A binder facing a small helical protein has to cover exposed hydrocarbon while accommodating the charged and polar groups around it. The target here is a DNA-binding helix-turn-helix protein from Veillonella sp. CAG:933, possibly represented by a single domain, and the binder is a nanobody. All structures and all changes in binding described here come from computation, not experiment.

Target sequence: MDIRKYTSTKIKEYRKQRGLTQKELGDLVGVKHNTISGYENGTNEPEQDILFKIASALHISINELFPETKISFLIMALIFQNV

Starting nanobody: QVKLQQSGGGLVQPGGSLRLSCAASESISGPYYMGWYRQAPGNQRELVATILSDGLINYADSVKGRFTISRDNAKNTVYLQMNNLEPGDTAVYYCNLKVIIYNSPALDYWGQGTQVTVSS

Here is the predicted structure of the unmutated complex.
Amino acid sequence: MDIRKYTSTKIKEYRKQRGLTQKELGDLVGVKHNTISGYENGTNEPEQDILFKIASALHISINELFPETKISFLIMALIFQNV
Amino acid sequence: QVKLQQSGGGLVQPGGSLRLSCAASESISGPYYMGWYRQAPGNQRELVATILSDGLINYADSVKGRFTISRDNAKNTVYLQMNNLEPGDTAVYYCNLKVIIYNSPALDYWGQGTQVTVSS
């Protein structure tokens, strides 16, 4: 499973579910709409701080953006170390 | 129907400060965000700052370190503190509220606009 493809798909799914345009999500996280488009089609990978902002703007746990396999243990440990 | 009432603005010298206010006519249930945009003559409206209902804040690069967005939930009011103002900050400033609706485009509300002029 390609983690980037999974993350890209989930960002798009949750953005649409929340009724936000790519421009609106970009405004919330501090990037341009074409950058959001790149995240959603897999041509651009968000940095860790942008992923946190995306999860916050979409009102989801950051865990929702990653495959379930190693997602919670590894990603949450990294995030909580930096807090 | 939510209404946004703006106040503040005016004429200041370079280096001066102003505080803008934007009051919503009612409290907002559910996910939302508020923000400030500005538009100078002949330009497109551009982002200045946003604040989400959970408190996440974002600023345009041109205003970082000089402007501060804040919110008073008891008054349903968002503020923009503008310090060290420059002539390039001259614009009409608009308050924006977007309310997140499941399976629908967000509801979009705008204030009437407030002129800020920084004399050169």

Residues are numbered sequentially along each chain, without an antibody numbering scheme. In the starting model, nanobody P31 and Y33 in CDR1 rest against target H59 and L28, respectively. In CDR2, L52 covers target L28, S56 and A57, D54 hydrogen-bonds to S56, and L56 and N58 lie against K53 and V29. Framework Y37 and L47 meet target D27, and K98 in CDR3 forms a salt bridge with target E24. Every substitution is in the nanobody, and each variant is built from and compared with the current lead, initially this starting design.

The first variant combines Y33L, L52I and N58R and is predicted to be deleterious. It yields no reliable model of the complex, so only the original contacts can guide interpretation. Two side chains touching target L28 change shape, and a long cation replaces the amide beside target V29. Any of these could disturb the fit.

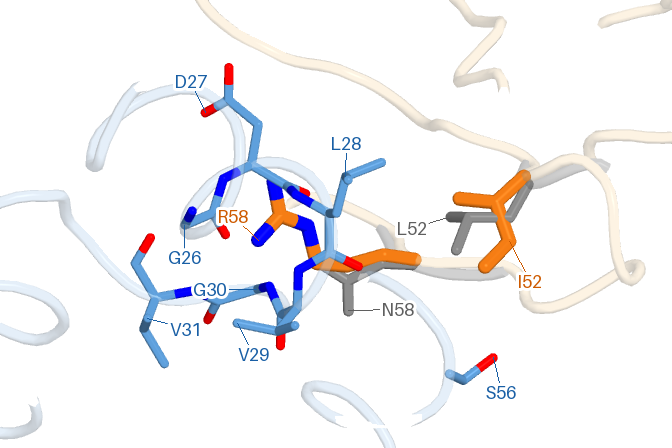
N58R and L52I overlaid on the lead's pose near target D27, L28, V29 and S56, with old side chains gray, new ones orange and target residues blue. In every panel, a dashed line is a polar contact in that particular model; the discussion ignores those that don't recur across predictions.

D54N, I101V and N103F together are also predicted to be deleterious, again without a dependable pose. CDR3 residues I101 and N103 only graze target R18 and Q17 in the lead. D54 has the better-defined role, its hydrogen bond to target S56, and a neutral amide may accept that bond less well than a carboxylate.

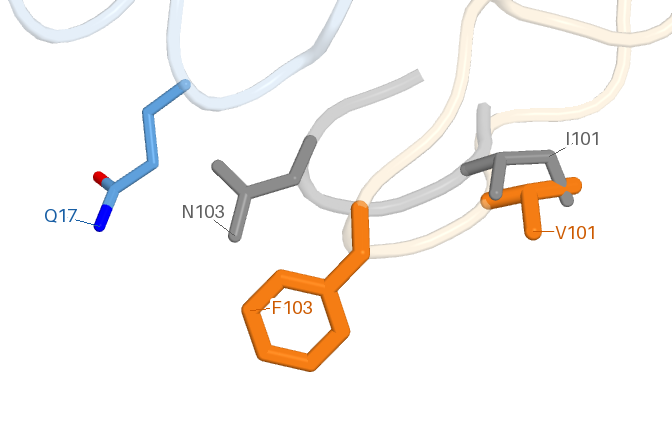
N103F and I101V overlaid on the lead's pose, with target Q17.

For P31Q, I100D and N103S, the prediction is deleterious, and the binder's placement is uncertain. Glutamine gives up the rigid proline ring that meets target H59. Aspartate might seem a natural partner for target R18, which I100 brushes, but any attraction may be outweighed by the cost of desolvating a charge.

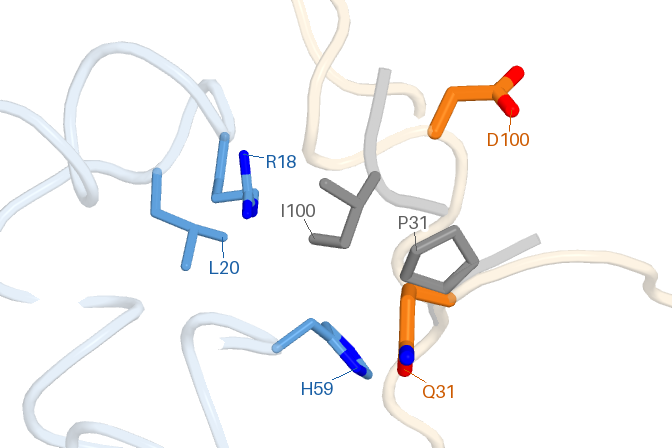
I100D and P31Q overlaid on the lead's pose, with target R18, L20 and H59.

The combination of L52I, Y102N and A106Y is predicted to be deleterious and gives no trustworthy complex. The two CDR3 positions originally make only glancing contact with target R18 and G19. L52I, which moves a branch point next to the backbone, has now appeared in two unfavorable variants, though never alone.

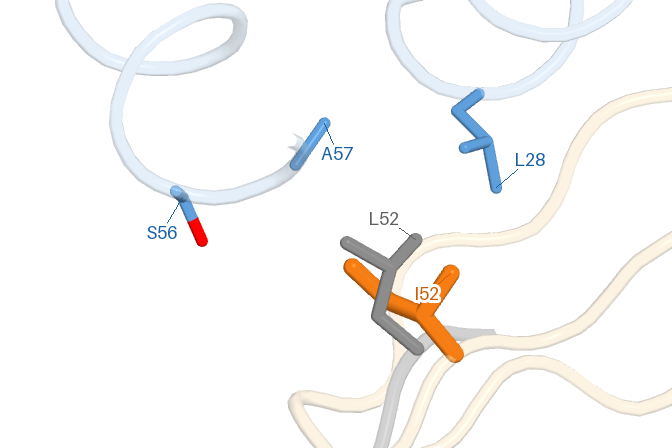
L52I with target L28, S56 and A57.

Pairing I100L with A106S is predicted to be neutral. Leucine extends the light contact with target R18 to L20 and A57, and serine brushes R18 and L20 as well as G19. These extra touches seem too tenuous to matter, and the lead is unchanged.

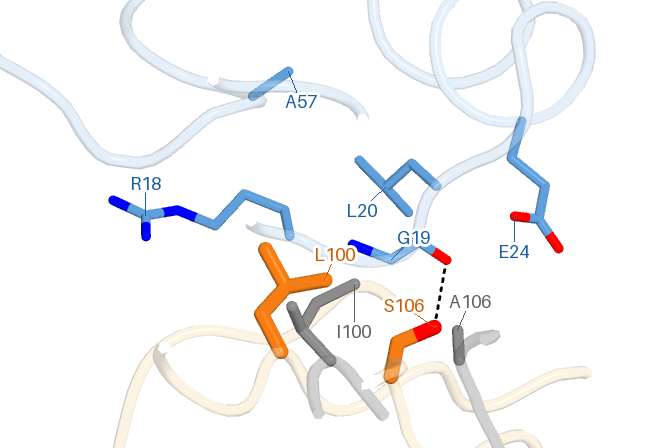
I100L and A106S with target R18, G19, L20 and A57.

L56D with I100W is predicted to be deleterious, leaving no credible pose. Leucine 56 lies against target K53, whose side chain is mostly hydrocarbon despite its charged tip, so aspartate may sacrifice useful nonpolar contact. Tryptophan could also be too bulky for the space beside target R18.

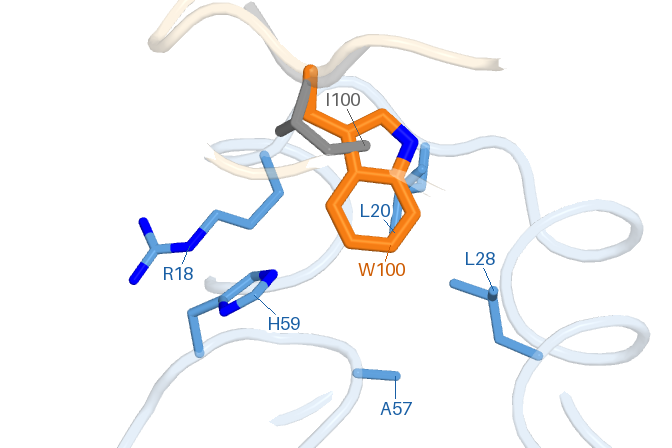
I100W overlaid on the lead's pose, with target R18, L20, L28 and H59.

With L56F and I101V, the predicted effect is neutral. Phenylalanine preserves the contact with target K53, suggesting that position 56 accepts different hydrophobic shapes. Valine 101 loses its faint touch on target R18 at no apparent cost. Neither substitution is retained.

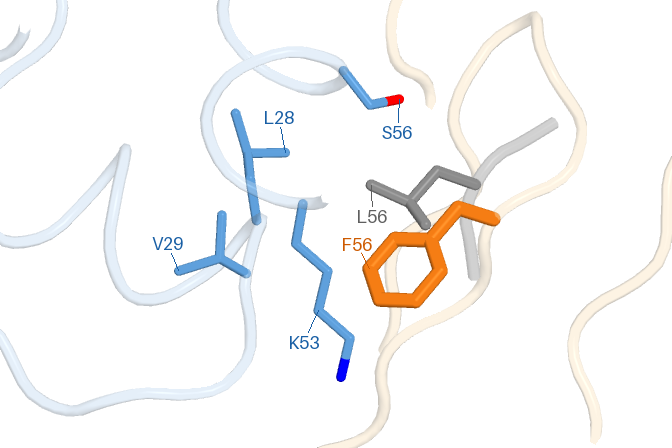
L56F with target L28, V29, K53 and S56.

A variant carrying P31L, T50A and L52T is predicted to be deleterious and cannot be placed with confidence. It replaces the proline against target H59 and shortens two CDR2 residues that touch target L28. Their combined loss of contact is a plausible cause, but no single substitution can be blamed.

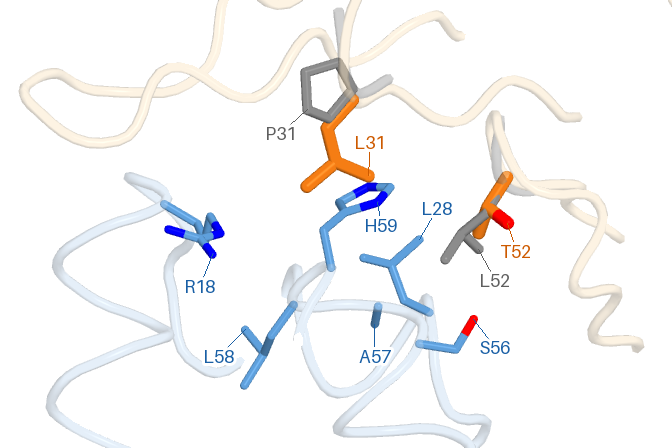
L52T and P31L overlaid on the lead's pose, with target L28, S56, A57 and H59.

The set I57E, I100V and S104Q is predicted to be beneficial. Valine 100 settles against target R18, which isoleucine only grazed, perhaps because the smaller group lets CDR3 approach more closely. Position 57 in CDR2 stays clear of the target, and Q104 in CDR3 remains lightly in touch with R18 and G19. Elsewhere, nanobody Y33 gains contact with target H59, and nanobody S53 and N58 form hydrogen bonds to H59 and K53, respectively. All three substitutions enter the current lead.

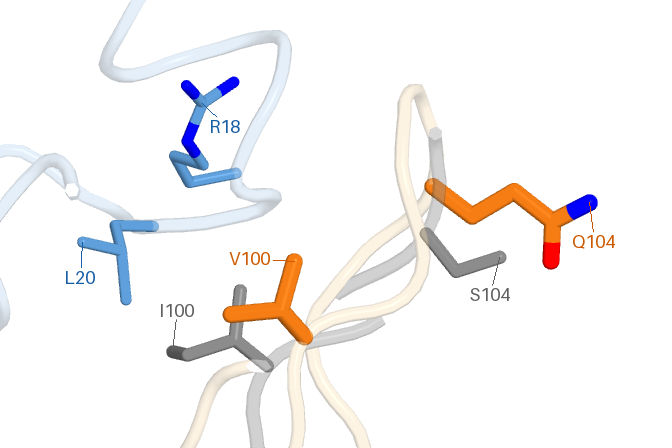
I100V and S104Q with target R18 and L20.

Introducing T50R, L52W and D108Y is predicted to be deleterious. The binder adopts a different pose, in which residues 50 and 52 leave target L28: arginine meets Q17, and tryptophan meets Q17, R18 and H59. The enlarged side chains probably cannot fit the original arrangement. Tyrosine 108 in CDR3 removes a negative charge that lay near target E24 and now brushes E64, but any relief is insufficient.

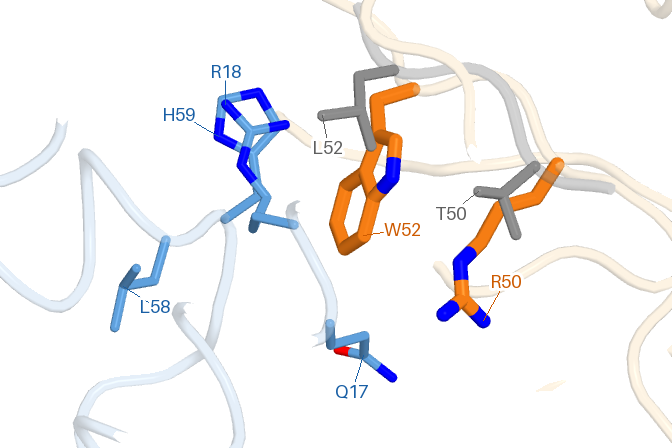
L52W and T50R with target Q17, R18 and H59, the lead overlaid on the variant's pose.

L52T, I101L and L107D are predicted to be beneficial as a group and are carried forward. Threonine 52 only skims target L28, A57 and H59, and neither CDR3 substitution makes lasting contact. Nanobody D54 trades its bond to target S56 for contact with H59, L56 reaches target A57 as Y33 leaves it, and N58 shifts its hydrogen bond from the backbone of target L28 to that of D27. These exchanges do not clearly explain the gain. L52T earlier belonged to an unfavorable variant, so its companions or the background evidently matter.

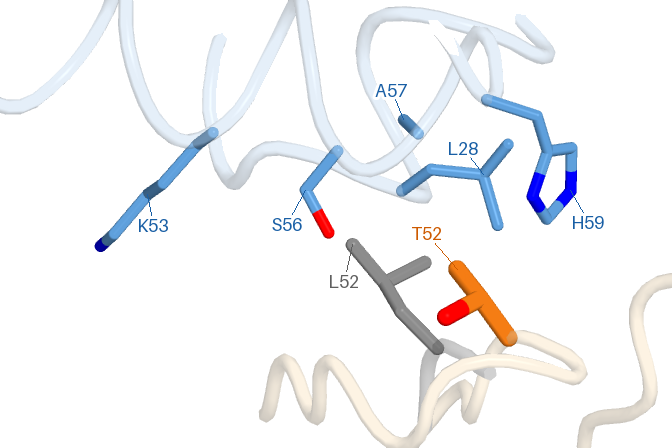
L52T with target L28, S56, A57 and H59.

Together, K98I and N103Q are predicted to be strongly deleterious, and no convincing complex emerges. Isoleucine cannot reproduce the salt bridge from K98 to target E24. Residue 103 bonds to target Q17 backbone to backbone in the lead, which glutamine could in principle preserve, so the lysine is the likelier loss.

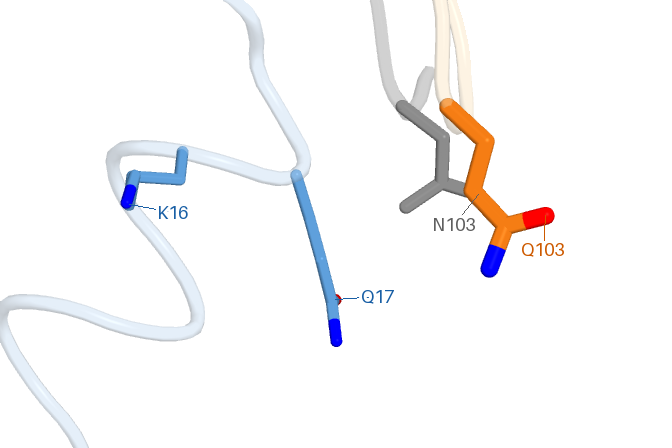
N103Q overlaid on the lead's pose, with target K16 and Q17.

The pair L56V and N58I is predicted to be beneficial and gives a new current lead. Valine 56 leaves target K53 and A57 and just reaches L28. Isoleucine 58 gives up a hydrogen bond to the target backbone but lies against D27 and L28, plausibly a better hydrophobic match for that leucine. The whole binder shifts: framework Y37 and L47 move from target D27 to E24, T50 loses its bond to the D27 backbone, and Y33 gains contact with target R18. The benefit may therefore come from repositioning as much as from either side chain.

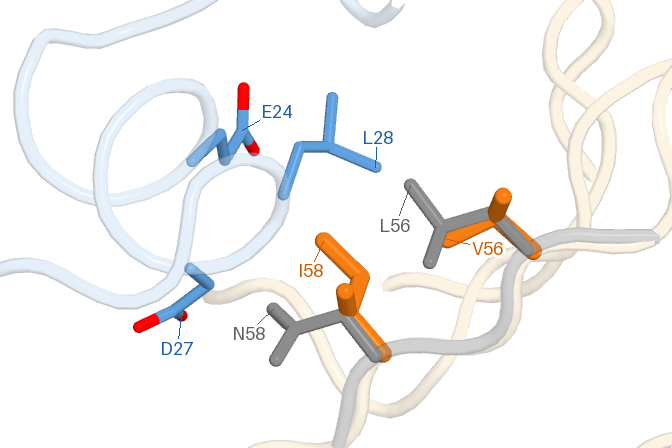
N58I and L56V with target E24, D27 and L28, the previous lead overlaid on the variant's pose.

Y32S, Y33M and S53Q give a strongly deleterious prediction, with no reliable pose. Nanobody Y32 and S53 are marginal neighbors of target H59. Y33, however, now contacts target R18, L20, L28 and H59 and hydrogen-bonds to the A57 backbone. Methionine offers neither the flat ring nor the hydroxyl, making it the leading suspect.

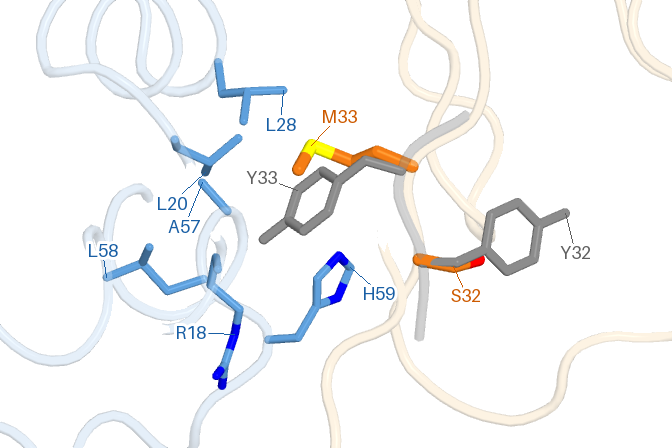
Y33M and Y32S overlaid on the lead's pose, with target R18, L20, L28, A57 and H59.

The substitutions P31R, S53N and I58M are predicted to be strongly deleterious, leaving the binding mode unresolved. The proline against target H59 and the branched isoleucine against target D27 and L28 both give way to long, flexible side chains, which may hold those contacts less well.

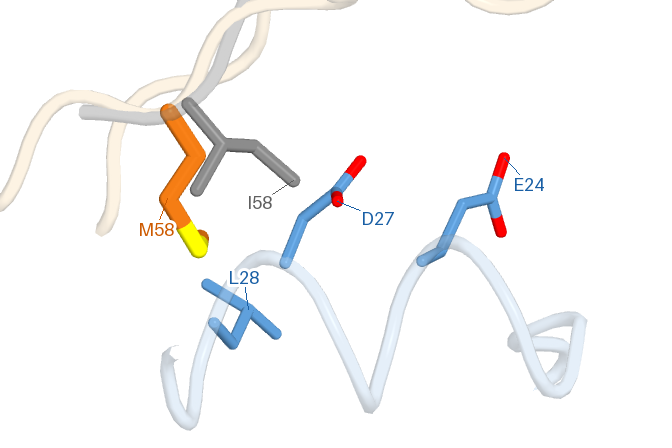
I58M overlaid on the lead's pose, with target E24, D27 and L28.

For P31R, Y32S and Y59E, the predicted effect is again strongly deleterious. A pose survives, with R31 against target H59 and the backbone of S32 hydrogen-bonded to it. Nanobody residue 59 in CDR2 loses its slight contact with target D27, and K98 loses the contact it has in the lead with target G19. These modest changes do not account for so large a penalty, although repulsion between the new glutamate and D27 may contribute.

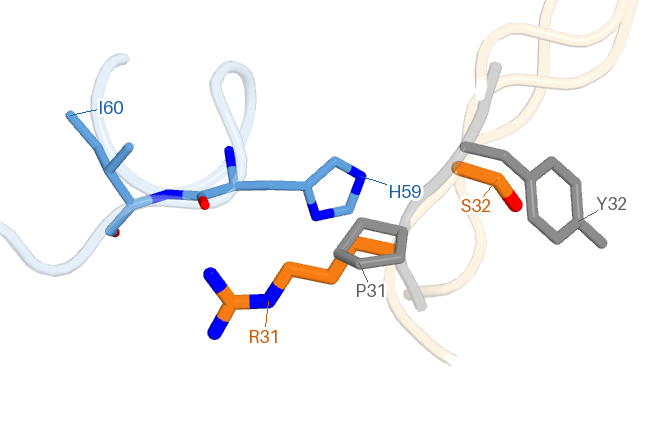
P31R and Y32S with target H59 and I60.

Combining Y59H, K98Y and P105T is predicted to be strongly deleterious and produces no dependable model. Nanobody Y59 and P105 are peripheral, brushing target D27 and Q17. K98 lies against target G19, where an aromatic ring may crowd the backbone, and removing proline 105 could loosen CDR3.

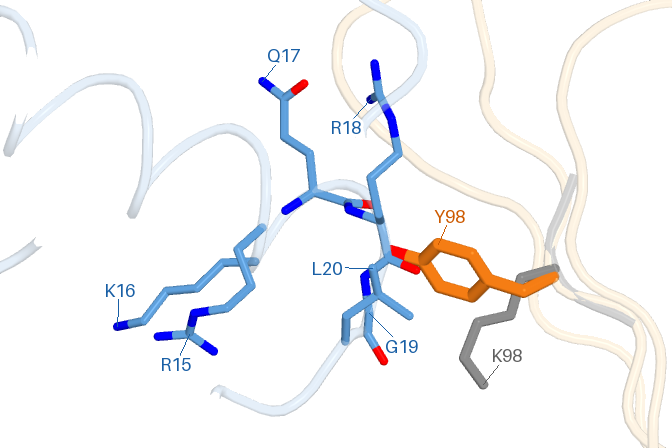
K98Y overlaid on the lead's pose, with target Q17, R18, G19 and L20.

Y32M, Y33F and V100F are predicted to be strongly deleterious in combination, with the pose undetermined. Besides replacing the tyrosine that grazes target H59, the variant removes the Y33 hydroxyl, the likely donor to the target A57 backbone. It also puts a large ring where valine meets target R18. Either of these changes could spoil the fit.

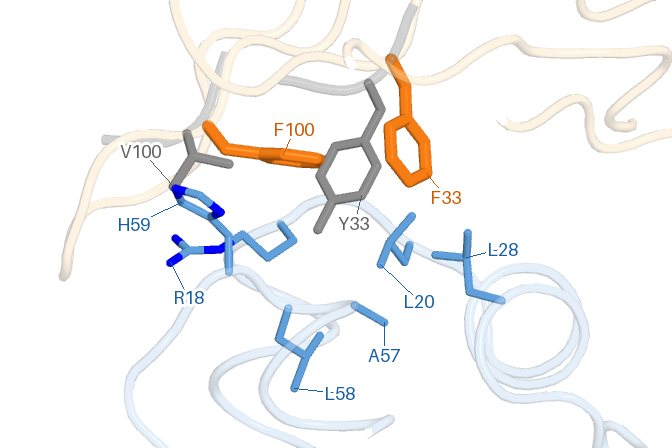
Y33F and V100F with target R18, L20, L28, A57 and H59.

The best design overall is the lead obtained with L56V and N58I, which also carries L52T, I57E, I100V, I101L, S104Q and L107D. It is predicted to bind far better than the starting nanobody, although its modelled interface is only moderately certain.

Final nanobody: QVKLQQSGGGLVQPGGSLRLSCAASESISGPYYMGWYRQAPGNQRELVATITSDGVEIYADSVKGRFTISRDNAKNTVYLQMNNLEPGDTAVYYCNLKVVLYNQPADDYWGQGTQVTVSS

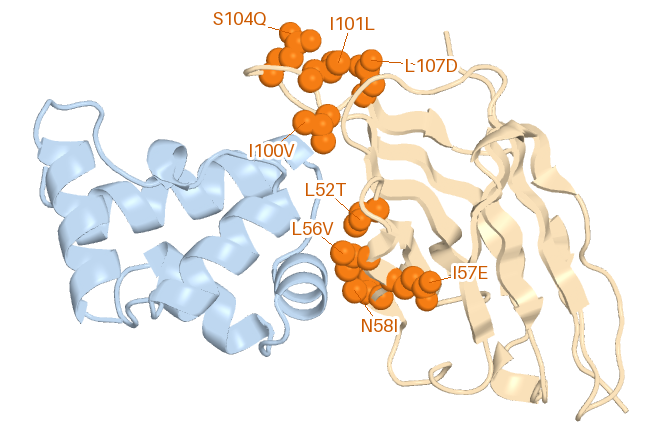
The final complex, with the target pale blue, the nanobody pale orange and side chains that differ from the start as orange spheres.

For this target, the predictions favor an interface centered on a tyrosine at nanobody position 33, its ring among target R18, L20, L28 and H59 and its hydroxyl available to the A57 backbone. Around it, they favor proline 31 against target H59, isoleucine 58 against D27 and L28, lysine 98 beside G19 and a compact aliphatic residue such as valine at 100 against R18. Framework Y37 hydrogen-bonds to target E24 with L47 alongside, while A106 lies against target R18 and pairs its backbone with that of Q17. Small threonine and valine side chains are accommodated at 52 and 56.

The predictions argue against replacing nanobody P31, Y33 or K98, against aromatic bulk or an acid at 100, against large residues at 50 and 52, and against long, flexible ones at 58. Because every substitution is tested in combination, these preferences remain inferences. Taken together, they favor well-fitted nonpolar surfaces with a few precisely placed hydrogen bonds over added size or charge at the contact.